Researcher: The target is a FeoA-like domain-containing protein of the ferrous iron transport family, from Chloroflexota: MKQESTSPSNTLPLSLTPQGETVLIEQIRGGKKMRQRLMDLGLNQGARIRIIKNEMPGPLIIAVKKDGRLALGRGMSQKIMVTLVREDNPSGEK

The starting binder is a nanobody: QVQLQESGGGLVQPGGSLRLSCAASGTDRPLILLGWYRQAPGKERELVASIRGPRMTYYAESVEGRFTISRDNVKNTLYLQMNSLKPEDTAMYYCRDFMTGSWGQGTQVTVSS

Backbone model:
């Protein structure tokens, strides 16, 4: 049994993530066609993306893979649930 | 450092309304990205609504049109106006500051017929 605090949900919609943050895609909420389109763009569960520009009005701009840039509409980005990937000290090196 | 304290929960009949508040202390700066989660018994905590800055909002589909998130940067307080409450909204409601990962202790909302 998983402890209540472990993997769950620190998720938030991609549409609200601040510029400069890196996020991990946890879930894509939407129908089959939307998921396939996002997967074709490299936006699948488990993908890491960086937020380049996220200011209203206008689309969300993200960096995918090494040098790809992509503009996403607000309706689509609200259906992509992510977690913030924060730069913590990841080991006992502290 | 940042402390979050929820209030405003209670017992209400279906169709009723409640307004939750979350007061932040331990910082003079406005918090950037805030949200409300809820957890019903036996279920995982779920995001209900979130807000970035003054106008960028998100609502879970189950509460869209019924709940409104807002904030007062002078008082450093986050609000959740809950209208047309349903028994399914019964849960412990938690405030969260996403940037620090801080949680409040929760306020209980019970909607019973």
């Amino acid at each position: 049994m998983k402890q209540e605090s472990t993997s769950p949900s620190n998720t938030l919609p991609l549409s609200l993530t601040p510029q400069g943050e890196t996020v991990l895609i946890e879930q894509i909420r939407g129908g089959k066609k939307m998921r396939q389109r996002l997967m074709d763009l490299g936006l699948n569960q488990g993908a890491r993306i960086r937020i380049i520009k996220n200011e209203m009005p206008g689309p969300l701009i993200i960096a995918v893979k090494k040098d790809g840039r992509l503009a996403l509409g607000r309706g689509m980005s609200q259906k992509i649930m992510v977690t913030l990937v924060r730069e913590d000290n990841p080991s006992g090196e502290k | 450092q940042v402390q979050l304290q929820e209030s405003g929960g209670g017992l209400v009949q279906p169709g009723g309304s409640l307004r939750l508040s979350c007061a932040a202390s331990g910082t003079d700066r406005p918090l950037i990205l805030l949200g409300w989660y809820r957890q019903a018994p036996g279920k995982e905590r779920e995001l209900v609504a979130s807000i970035r800055g003054p106008r960028m909002t998100y609502y879970a589909e189950s509460v869209e049109g019924r709940f409104t998130i807002s904030r007062d940067n002078v008082k450093n307080t986050l609000y959740l106006q809950m209208n047309s409450l349903k028994p399914e909204d019964t849960a412990m409601y938690y405030c969260r500051d996403f940037m620090t990962g801080s949680w409040g202790q929760g306020t209980q909302v019970t909607v019973s017929s």

With each chain numbered sequentially, where do they meet?

Modeller: Mainly along target residues S9 to P18, mostly loop, with N54, M56 and M81 nearby. Binder L33, R52, M56 and Y58 gather around target L16, while Y37, R96 and F98 meet target S9 to L12. The structures and binding outcomes here are all predictions, with no measurements behind them. Each variant is compared with the parent, the best design so far.

Researcher: Predict the consequence of F98D for target engagement.

Modeller: Probably much weaker engagement. In CDR3, F98 rests against target L12, and the variant cannot be placed reliably. A small, charged aspartate is presumably a poor partner for leucine.

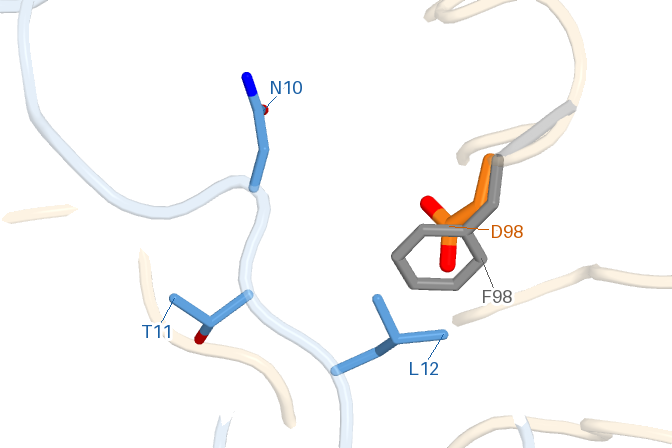
F98D overlaid on the parent's pose near target N10, T11 and L12, with the old side chain gray, the new one orange and the target blue. In every panel, a dashed line is a polar contact in that particular model; a bond that most other predictions lack is treated as absent in the text.

Researcher: Is Y58I with M99R a gain or a loss for binding?

Modeller: A large predicted loss. In CDR2, Y58 touches target P13, L16 and M81 and hydrogen-bonds to R29, while CDR3's M99 meets target P18. The variant has no dependable pose. Losing the ring or putting charge beside proline could be responsible.

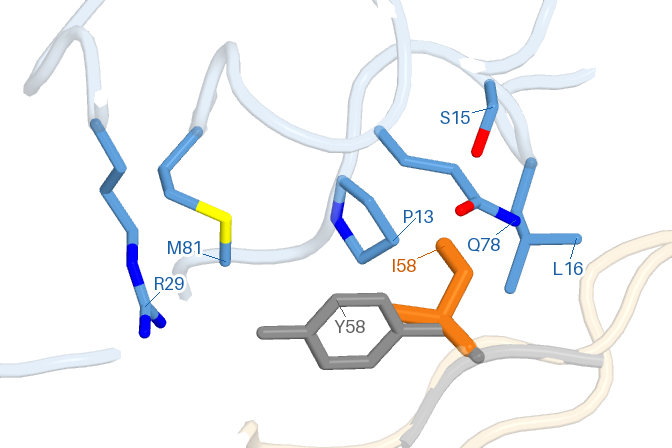
Y58I overlaid on the parent's pose near target P13, L16, R29 and M81.

Researcher: Does R52Y with M56L cost us anything in binding?

Modeller: Yes, a great deal is predicted to go. CDR2's R52 hydrogen-bonds to the backbone of target L16, T17 and N54, and binder M56 lies against target L16 and M56. The variant's placement is uncertain. Tyrosine cannot reproduce arginine's spread of donors, though the leucine may also matter.

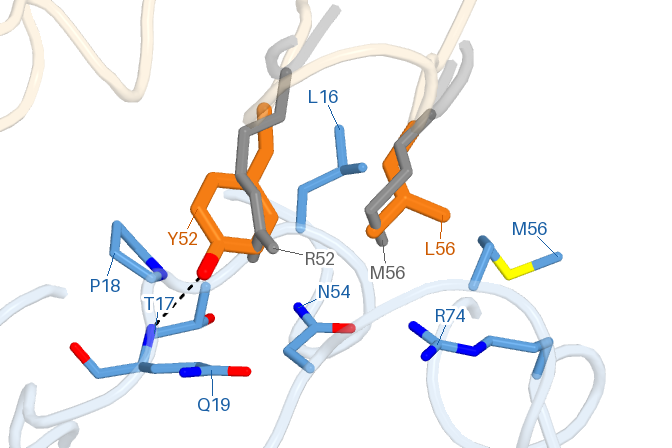
R52Y and M56L near target L16, T17, N54 and M56.

Researcher: Predict what Y58M with R96K does to engagement.

Modeller: Probably much weaker engagement, with no trustworthy pose. Methionine lacks Y58's ring and hydroxyl, and lysine keeps the charge but not the flat tip of R96, which meets target N10 from CDR3. Either could matter.

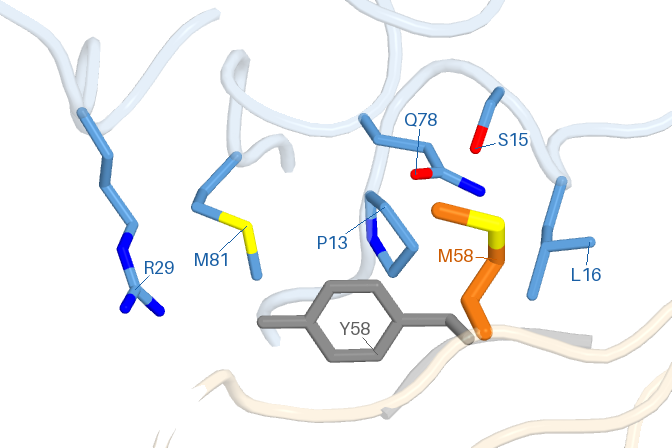
Y58M overlaid on the parent's pose near target P13, L16, R29 and M81.

Researcher: Is M56N a gain or a loss?

Modeller: A predicted loss, and the pose becomes uncertain. Asparagine is shorter and more polar than methionine, so it probably suits the greasy target L16 and M56 less well.

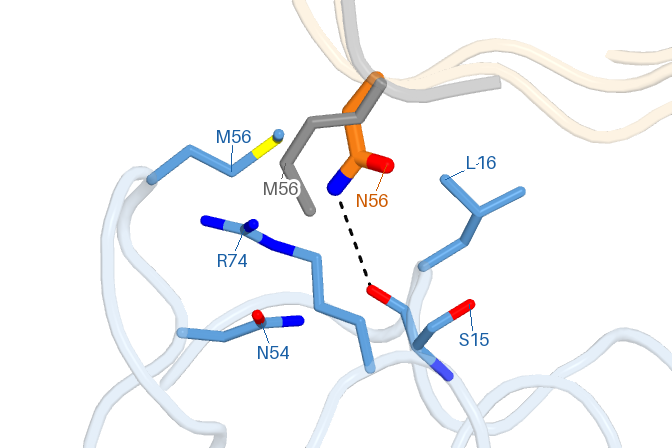
M56N near target L16, N54 and M56.

Researcher: Does L33I with T57S cost us binding?

Modeller: Yes, binding is expected to fall. CDR1's L33 nestles among target L12, L16 and P18, while CDR2's T57 only grazes target L16 and Q78. No clear pose emerges. Isoleucine's earlier branch may fit badly, but the serine is not excluded.

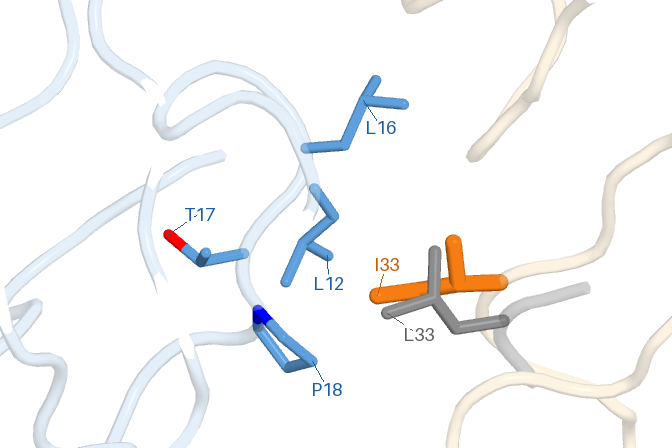
L33I near target L12, L16 and P18.

Researcher: Predict the consequence of I51L with R52W.

Modeller: Probably much weaker engagement, without a reliable pose. Binder I51 only brushes target L16, so I suspect the loss of R52's hydrogen bonds, though the pair leaves that unproven.

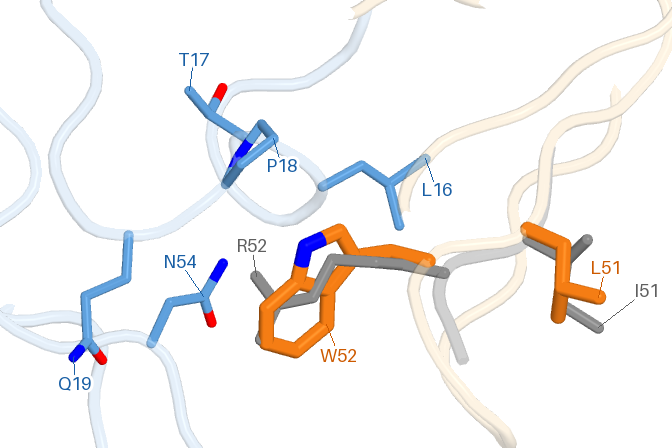
R52W and I51L near target L16, T17, P18 and N54.

Researcher: Is I32E with L34M a gain or a loss?

Modeller: A predicted gain, so this becomes the parent. Neither CDR1 position holds a lasting target contact before or after, so contacts do not explain it.

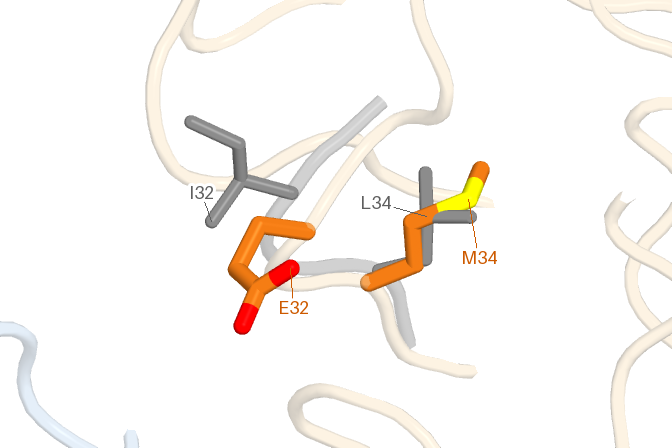
I32E and L34M, with no target residue close enough to draw.

Researcher: Does Y58Q cost us anything?

Modeller: Yes, modelled binding drops. Glutamine keeps target P13 and hydrogen-bonds to target S15 and the Q78 backbone, but gives up R29 and M81. Binder Y37 also loses its packing against target N10. The new polar contacts apparently do not replace a ring.

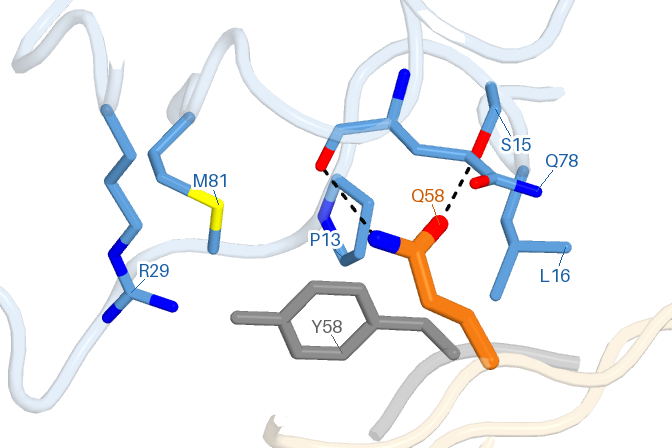
Y58Q near target P13, S15, R29, Q78 and M81.

Researcher: Predict the effect of M56W on engagement.

Modeller: Probably weaker engagement. Tryptophan keeps target M56 and reaches N54 and E55, but leaves L16. Binder L33 loses target L16 too, Y58 loses target M81, and R52 loses a salt bridge to target E55. The bulk may displace its neighbours.

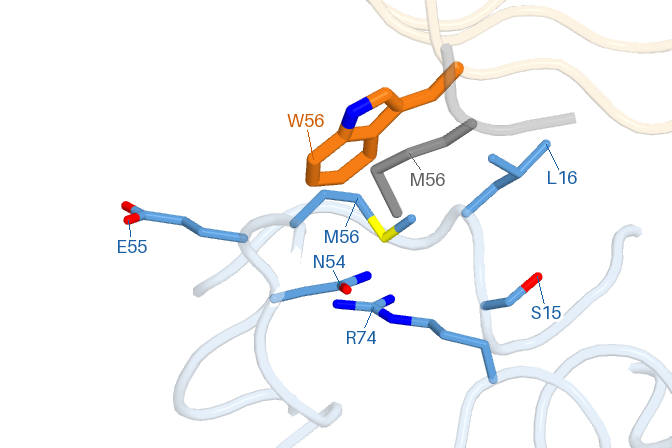
M56W near target L16, N54, E55 and M56.

Researcher: Is L33V with R96T a gain or a loss?

Modeller: A predicted loss. Valine keeps target P18 but misses L12 and L16, and threonine swaps a glancing contact with target N10 for one with S9. Binder Y37 loses packing on both. Despite new contacts elsewhere, the shorter side chains seem to underfill the interface.

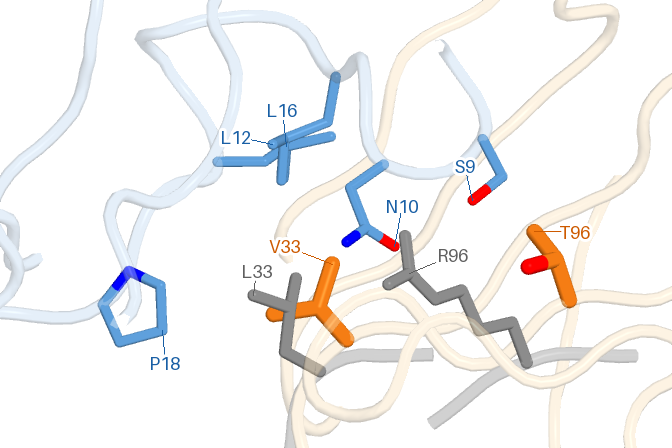
L33V and R96T near target S9, N10, L12, L16 and P18.

Researcher: Does Y58F with R96Y cost us binding?

Modeller: No, it is predicted to gain, and becomes the parent. F58 gives up target R29 and M81 but lies against P13, L16 and Q78. Y96 packs against and hydrogen-bonds to target N10, which arginine only skimmed, and framework W103 picks up target S9. Either mutation may contribute, but the bond to R29 looks dispensable.

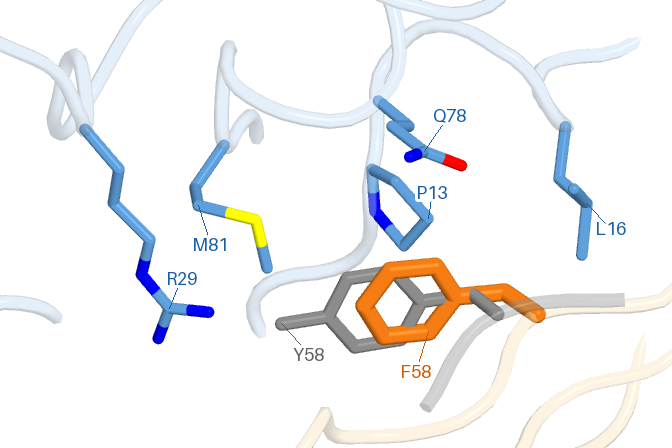
Y58F near target P13, L16, R29, Q78 and M81.

Researcher: Predict the consequence of R55M with F98I.

Modeller: Probably much weaker engagement, with no settled pose. CDR2's R55 has no stable contact, whereas F98 covers target L12 and its backbone hydrogen-bonds to target R86. Hydrophobicity without a ring may be insufficient, though R55M could contribute.

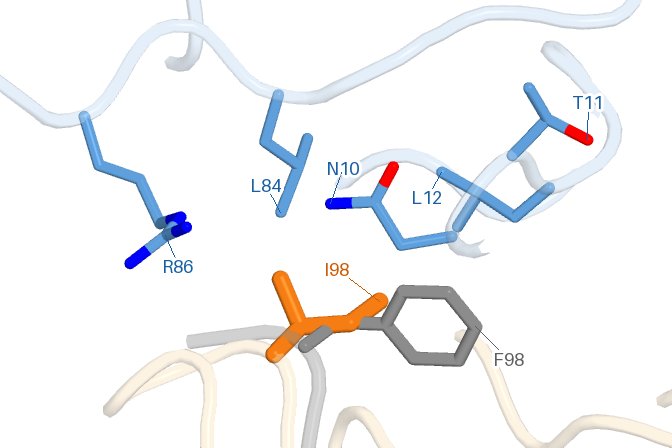
F98I overlaid on the parent's pose near target L12, L84 and R86.

Researcher: Is T57I a gain or a loss?

Modeller: A large predicted loss, leaving the placement unclear. T57's faint contact with target L16 hardly explains that. Its hydroxyl or small size might support CDR2's shape.

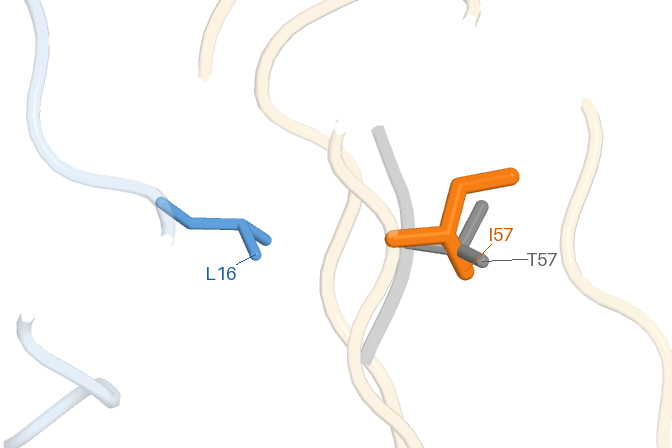
T57I overlaid on the parent's pose near target L16.

Researcher: Does M56W cost us anything on this parent?

Modeller: Yes, predicted binding falls again. Tryptophan touches target M56 just as methionine does, and binder M99 gains target P18. However, L33 loses target L16 and R52 loses target P18, again suggesting crowding.

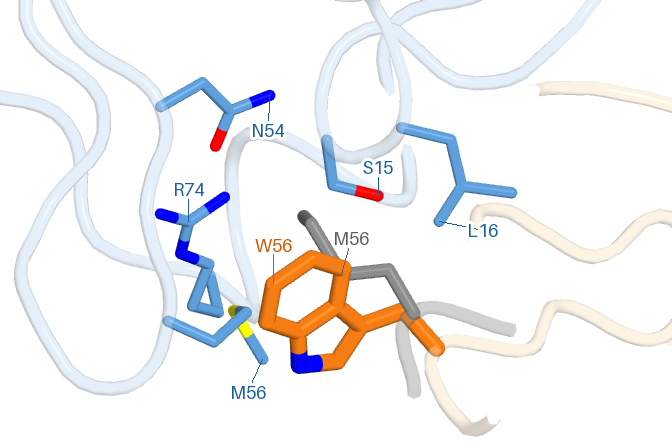
M56W near target L16, N54 and M56.

Researcher: Predict what S50R does to engagement.

Modeller: Probably much weaker engagement, and no credible pose. CDR2's small S50 sits at the edge of contact with target P13 and L16, probably leaving no room for a long, charged arginine.

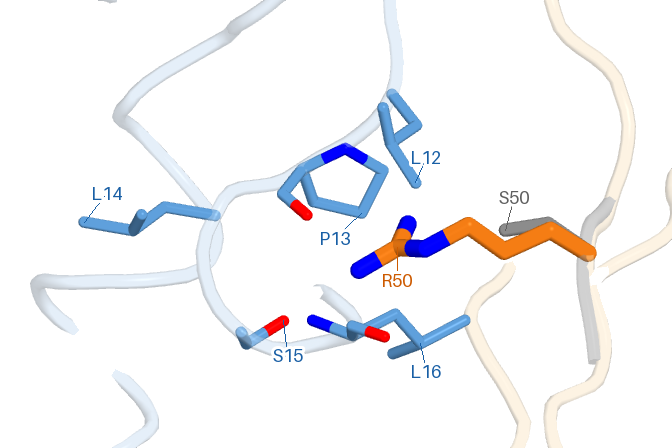
S50R overlaid on the parent's pose near target P13 and L16.

Researcher: Is F98Y a gain or a loss?

Modeller: A predicted gain, and the new parent. The ring stays on target L12, while the backbone bond to target R86 disappears. No new contact accounts for the improvement.

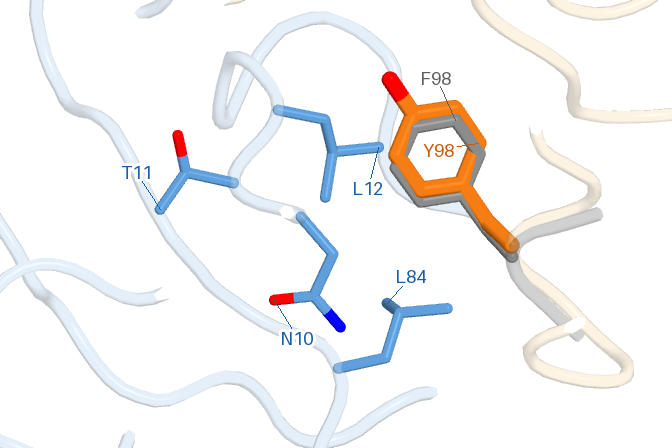
F98Y near target N10, T11, L12 and L84.

Researcher: Does T57I with G101E cost us binding?

Modeller: Yes, the expected loss is large, and the pose is unresolved. T57 again only grazes target L16, and CDR3's G101 makes no persistent contact. T57I alone does similar harm on the previous parent, so the glutamate's part is unknown.

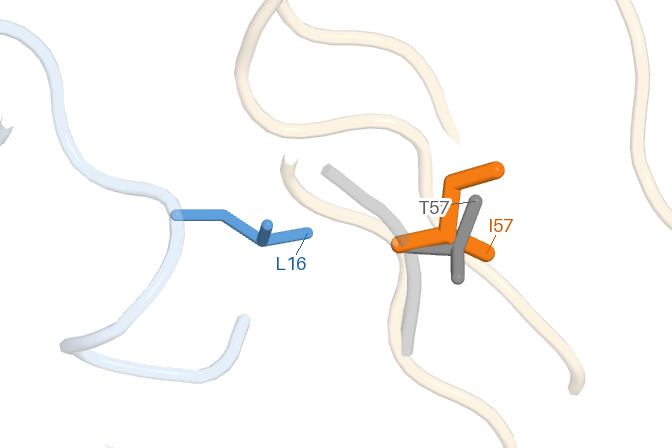
T57I overlaid on the parent's pose near target L16.

Researcher: Predict the consequence of M34L.

Modeller: Probably no real change, so the parent stays. Neither side chain holds onto the target. This reversal suggests that I32E supplies the earlier gain, although the background now differs.

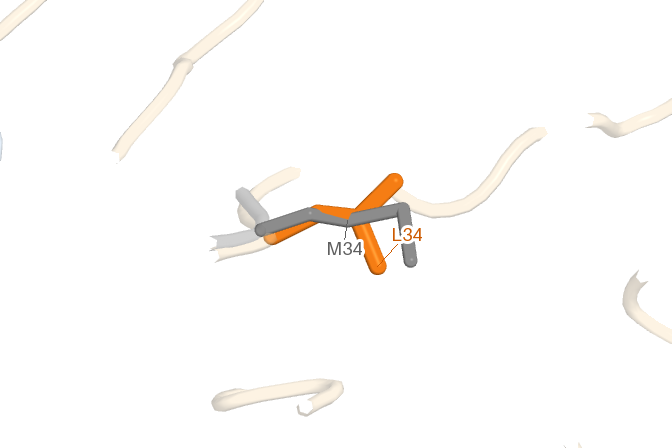
M34L, with no target residue close enough to draw.

Researcher: Which design is best overall?

Modeller: The one carrying I32E, L34M, Y58F, R96Y and F98Y. It has a confidently modelled interface and is predicted to bind far better than the start: QVQLQESGGGLVQPGGSLRLSCAASGTDRPLELMGWYRQAPGKERELVASIRGPRMTFYAESVEGRFTISRDNVKNTLYLQMNSLKPEDTAMYYCYDYMTGSWGQGTQVTVSS

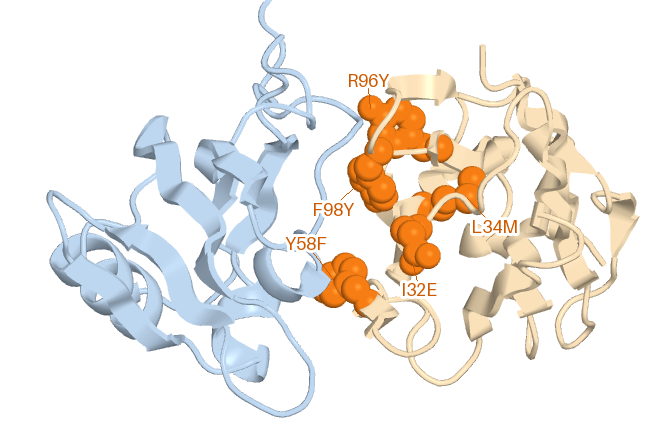
The final complex, with the target pale blue, the binder pale orange and side chains that differ from the start as orange spheres.

Researcher: What does this target want from a binder?

Modeller: The predictions favor nonpolar cover for target L12, P13, L16 and P18, from leucine at binder position 33, flexible methionine at 56 and aromatic rings at 58 and 98, with tyrosine preferred at 98. They favor keeping R52 to hydrogen-bond to the backbone of target T17 and N54. Around target S9 to T11, binder Y37 and Y96 combine packing with hydrogen bonds, supported by framework R45 and W103. Glutamate at 32 may help indirectly.

They disfavor arginine at 50, isoleucine at 57, and asparagine or tryptophan at 56. Variants that remove a ring at 58 or 98, or replace L33 or R52, also fare worse, though most of that evidence comes from paired mutations.